# An antibody Fv against a Kingella nucleotidyltransferase domain

The target is a polymerase beta nucleotidyltransferase domain-containing protein from Kingella negevensis, possibly just one domain of it.

Target sequence: MIDLTETHYHIVQAILSRYLPPHYRAWAFGSRVKGTTRQYSDLNLAIISKTPLDLTTLTLLENAFSDSDLPFIVDIVDWASCDRVFQQIIQQNYQEIPF

Starting Fv: VH: EVKLVESGGDLVKPGGSLKLSCAASGFTFDDYYMSWVRQTPDKRLEWVATISDDGDDTYYPDSVKGRFTISRDNAKNTLYLQIDSLKSEDTAIYFCARIEGRYPFAYWGQGTSVTVSS VL: DIVMTQSPATLSVTPGDRVSLSCRASQTVTVKVHWYQQKSHESPRLLIKFADELESGIPSRFSGSGSGSDFTLSINSVEPEDVGVYYCQNAASEPVTFGGGTKLEIK

The site combines the stretch from S17 to Y24, running from helix into loop, a second stretch from S49 to T56, and the terminal F99. Target residues carry no prefix, while H: and L: mark the binder's heavy and light chains, each numbered sequentially. All structures and binding outcomes here are computed, and none has been tested experimentally. Each step modifies the best design so far, the reference, and is compared with it.

## The heavy-chain loops

In step 1, H:D54E with H:Y103F gives an interface that is likely worse than the reference's. H:D54 in CDR-H2 only grazes T51, while H:Y103 in CDR-H3 rests against P22. Both changes are conservative, yet the variant has no reliable pose, so its contacts cannot explain the loss.

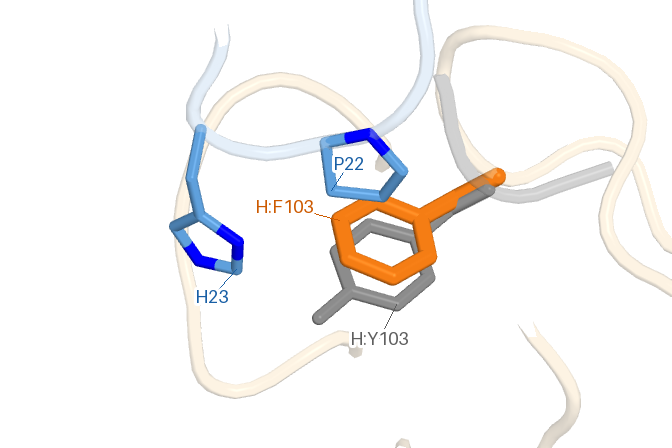
H:Y103F beside P22 and H23, with the old side chain gray, the new one orange and target residues blue. Each close-up shows one of several predicted models, with close polar atoms joined by dashes; the discussion ignores those that don't recur across predictions.

Step 2 brings H:D54I, H:Y59M and L:E94L, and predicted affinity falls sharply. In the reference, H:Y59 of CDR-H2 lies against H23 and L:E94 of CDR-L3 hydrogen-bonds to it. No dependable pose remains, plausibly because that histidine loses its aromatic and polar partners together.

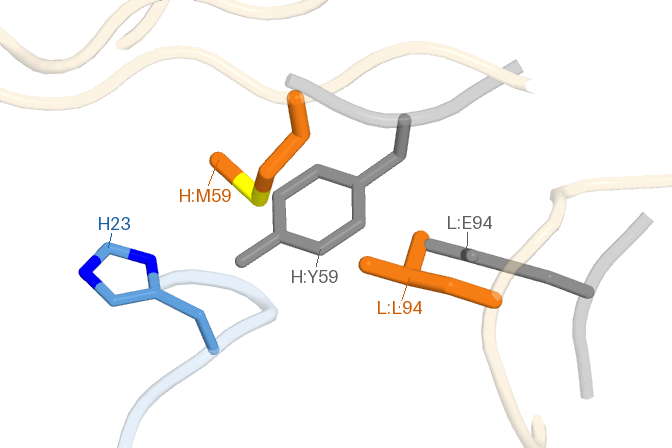
H:Y59M and L:E94L around H23.

Step 3, H:D57R alone, strongly destabilizes the modelled complex. The CDR-H2 aspartate forms a salt bridge with K50, and arginine replaces it with a charge matching the lysine's. That probably explains why the binder no longer docks convincingly in this setting.

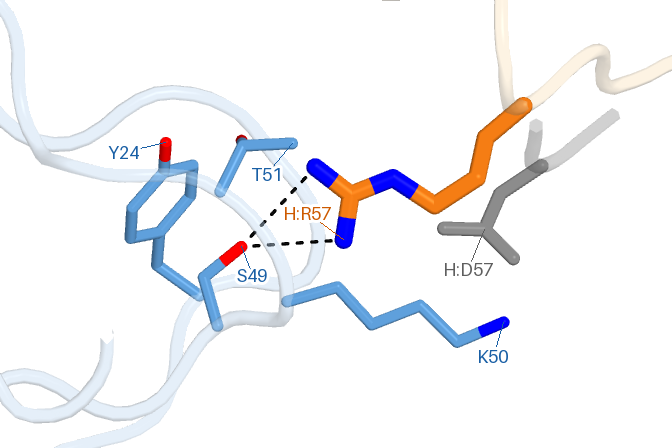
H:D57R near Y24, S49, K50 and T51.

Introduced in step 4, H:D57Y and H:R102N are predicted to impair binding severely. Tyrosine also gives up the K50 salt bridge. H:R102 in CDR-H3 hydrogen-bonds to the F99 backbone, which the shorter asparagine may not reach, and pairs backbone to backbone with S17. With no trustworthy pose, either change could be responsible.

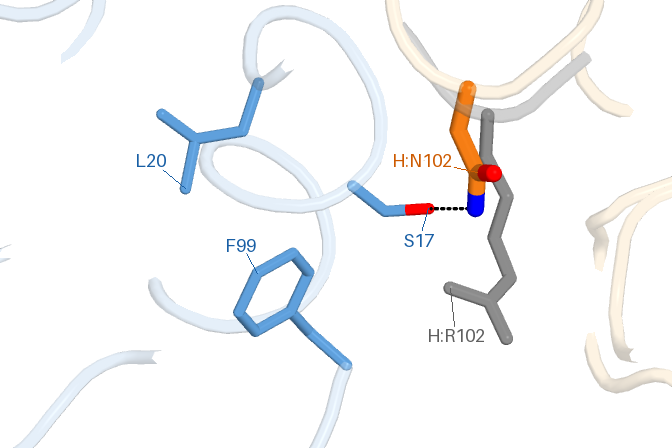
H:R102N with S17, L20 and F99.

Step 5, H:D31S with H:Y103K, leaves a much weaker predicted binder. Serine removes a CDR-H1 charge lying against the target's equally negative D54, but lysine takes the aromatic ring away from P22. The placement becomes uncertain, and I suspect the lost ring, since prolines stack well on aromatics.

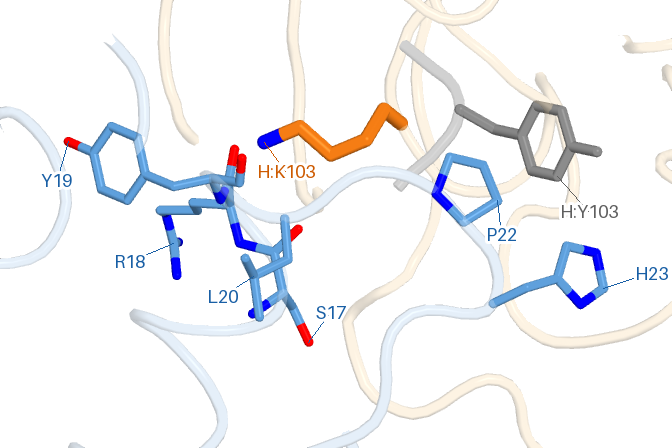
H:Y103K, laid onto the earlier pose, near target residues S17 to L20, P22 and H23.

## The surface from S17 to Y24

In step 6, the affinity of the H:Y33W, L:K49Q variant is estimated to be higher than the reference's. In CDR-H1, tryptophan keeps the tyrosine's packing on P21, P22 and Y24 and extends it to H23. The framework lysine had no stable contact, whereas glutamine hydrogen-bonds to R18 and removes a positive charge near it. L:K32 also gains a bond to the F99 backbone. Either substitution may account for the gain, and both enter the reference.

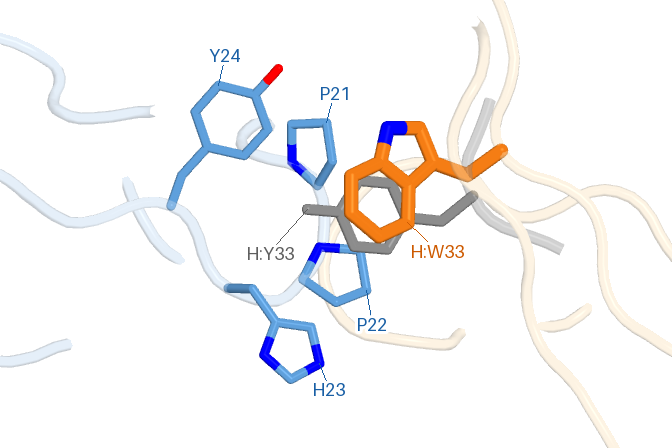
H:Y33W against P21, P22, H23 and Y24.

Step 7 combines H:D31Y, H:W33D and H:G101A, and the interface is likely poorer. H:D31 touches D54 and by now hydrogen-bonds to T56, but tyrosine makes no lasting contact. Aspartate at H:33 retains the prolines and bonds to H23 while losing Y24. In CDR-H3, alanine packs on R18 and Y19, which glycine only brushed. H:S52 now meets H23, but H:Y59 leaves it and L:K32 releases F99. The new contacts apparently cannot repay these losses.

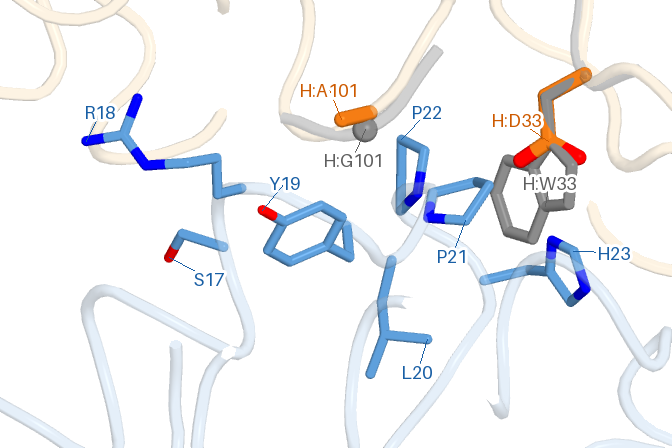
H:W33D and H:G101A along target residues S17 to H23, with the old binder laid onto the new pose.

Step 8 is H:Y59L, and computed affinity drops steeply, with no credible pose. This single change implicates the contact with H23 directly. Leucine is hydrophobic, but presumably cannot replace a flat ring against the imidazole.

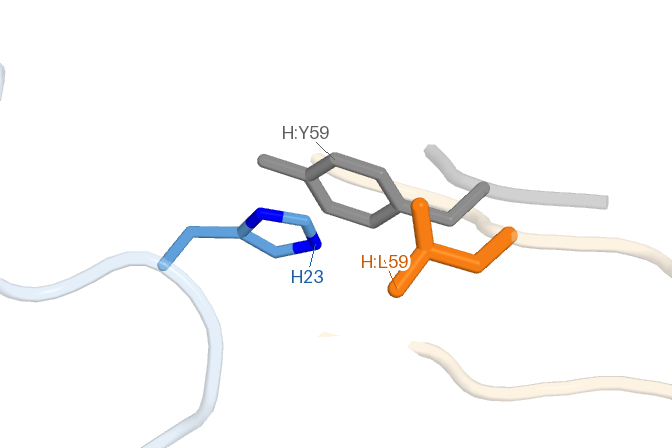
H:Y59L next to H23.

Step 9, L:F50S with L:E94Y, greatly destabilizes the predicted complex. L:F50 in CDR-L2 covers S17 and R18, a surface serine is too small to fill, and L:E94 both touches and hydrogen-bonds to H23. The variant finds no settled position, perhaps because two light-chain footholds change at once.

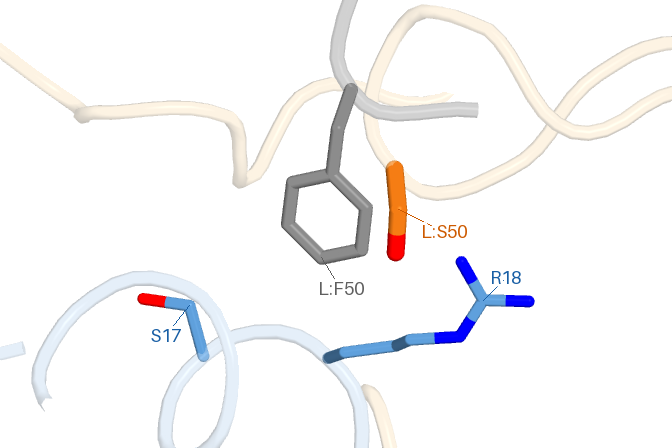
L:F50S beside S17 and R18.

## CDR-H2 between H23 and D54

Introduced alone in step 10, H:D53H improves predicted binding. The aspartate sat close to the target's D54, like charge against like. Histidine instead packs on T51 and D54 and hydrogen-bonds to the P52 backbone, so it probably helps both by easing repulsion and by adding contact. H:D31 now packs on T56, H:D57 trades its K50 salt bridge for a hydrogen bond to T51, and H:R102 loses its backbone bond to S17. This becomes the reference.

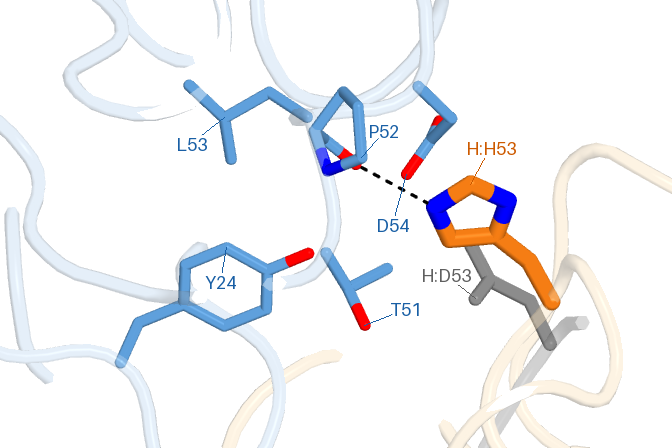
H:D53H with Y24, T51, P52, L53 and D54.

Step 11, H:Y59F, leaves a binder predicted to be about equally good. Phenylalanine lies against H23 as tyrosine does, suggesting that the ring matters and the hydroxyl is dispensable. The reference keeps its tyrosine.

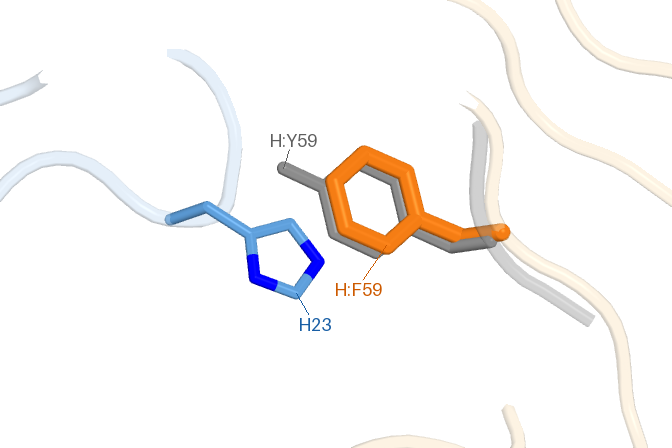
H:Y59F next to H23.

In step 12, the H:S52Q, H:D57R, H:Y59F variant has a higher estimated affinity than the reference. Glutamine hydrogen-bonds to T51, which serine scarcely reached. Arginine replaces the aspartate's T51 bond with bonds to S49 and the H23 backbone, and packs on H23, as does H:F59. H:H53 slips off T51, but H:D54 bonds to it, and H:D56 packs on it while forming a salt bridge with K50.

Why might arginine fit here when it fared so badly in step 3? H:D57 has already let go of K50, and H:D56 now supplies the countercharge, which probably frees the position for another job. The gain belongs to the combination, and all three substitutions carry forward.

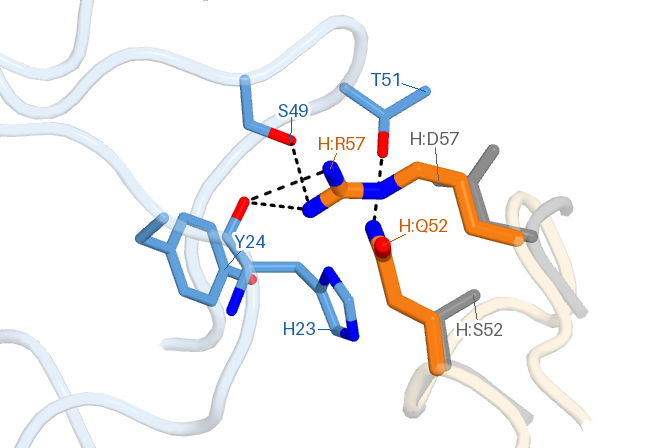
H:D57R and H:S52Q among H23, Y24, S49 and T51.

## CDR-H3 and the surrounding contacts

Step 13 makes H:R102L, L:Q49D and L:E94T, and the interface is likely far worse. H:R102 bonds to the backbones of L20 and F99, and leucine has no side-chain donor. Threonine may be too short to replace L:E94 at H23. L:Q49 now only skims R18, and although aspartate could attract that arginine, no reliable pose emerges.

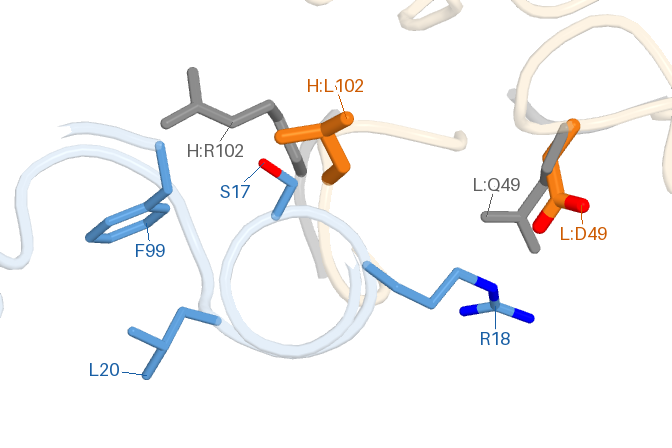
H:R102L and L:Q49D, laid onto the earlier pose, near S17, R18, L20 and F99.

Step 14 brings H:D56E, H:F59A and H:G101S, and predicted affinity is greatly reduced. Glutamate lengthens the partner of K50 and T51, alanine strips the ring from H23, and serine adds bulk where glycine skirts R18 to P22. The docking is unresolved, though step 8 makes the missing ring a reasonable suspect.

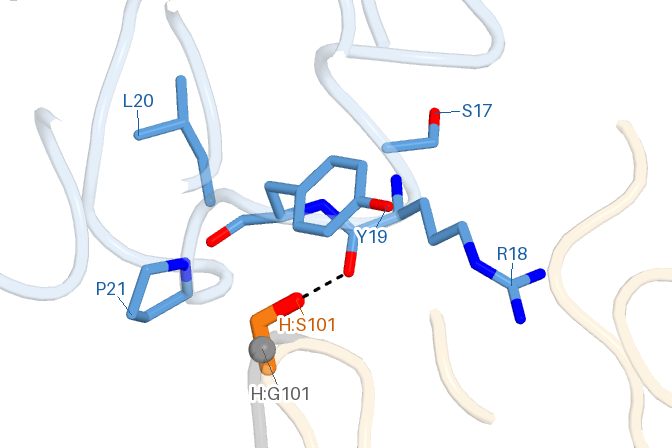
H:G101S beside target residues S17 to P21.

Step 15, H:D31T with H:G101K and H:Y103H, heavily destabilizes the modelled complex. The changes alter the partner of T56, put a long charged chain at the close-lying glycine, and shrink the ring on P22. Crowding is plausible, but without a dependable pose the cause stays open.

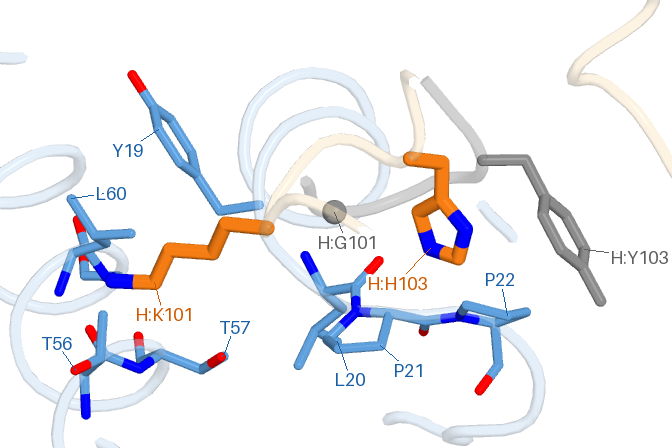
H:G101K and H:Y103H, laid onto the earlier pose, with target residues Y19 to P22, T56, T57, L60 and L61.

## The interface as a whole

The best design comes from step 12 and carries H:Y33W, H:S52Q, H:D53H, H:D57R, H:Y59F and L:K49Q. It is predicted to bind far better than the starting Fv, with a confidently modelled interface.

Final Fv: VH: EVKLVESGGDLVKPGGSLKLSCAASGFTFDDYWMSWVRQTPDKRLEWVATIQHDGDRTFYPDSVKGRFTISRDNAKNTLYLQIDSLKSEDTAIYFCARIEGRYPFAYWGQGTSVTVSS VL: DIVMTQSPATLSVTPGDRVSLSCRASQTVTVKVHWYQQKSHESPRLLIQFADELESGIPSRFSGSGSGSDFTLSINSVEPEDVGVYYCQNAASEPVTFGGGTKLEIK

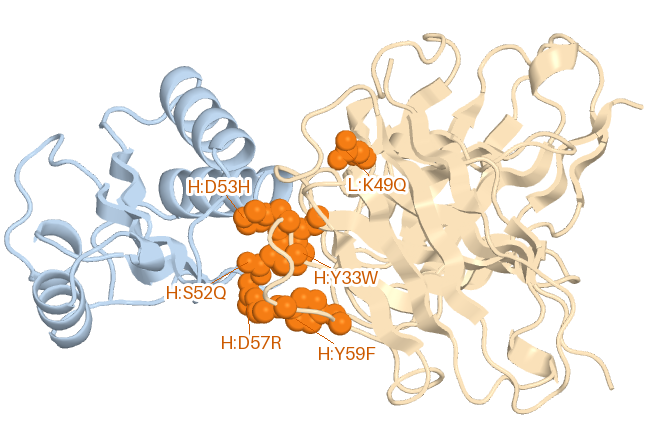
The final complex, with the target pale blue, the binder pale orange and side chains that differ from the start as orange spheres.

The predictions favor aromatic cover for P21 to Y24: tryptophan at H:33, tyrosine at H:103, and tyrosine or phenylalanine at H:59. Along S49 to D54 they favor hydrogen-bonding side chains, with histidine at H:53, glutamine at H:52 and aspartate at H:54. Arginine suits H:57 in the context where H:D56 pairs with K50.

Around this center, the preferred models keep L:F50 and the L:E53 salt bridge at R18, neutral glutamine at L:49, L:E94 at H23, H:D31 at T56, and H:R102 and L:K32 at F99. They argue against an acid at H:53, a non-aromatic residue at H:59, and leaving K50 facing a positive charge with no acidic partner. Enlarging H:G101 or replacing H:Y103, H:R102 or L:E94 also looks unfavorable, though those changes were only tried in combinations.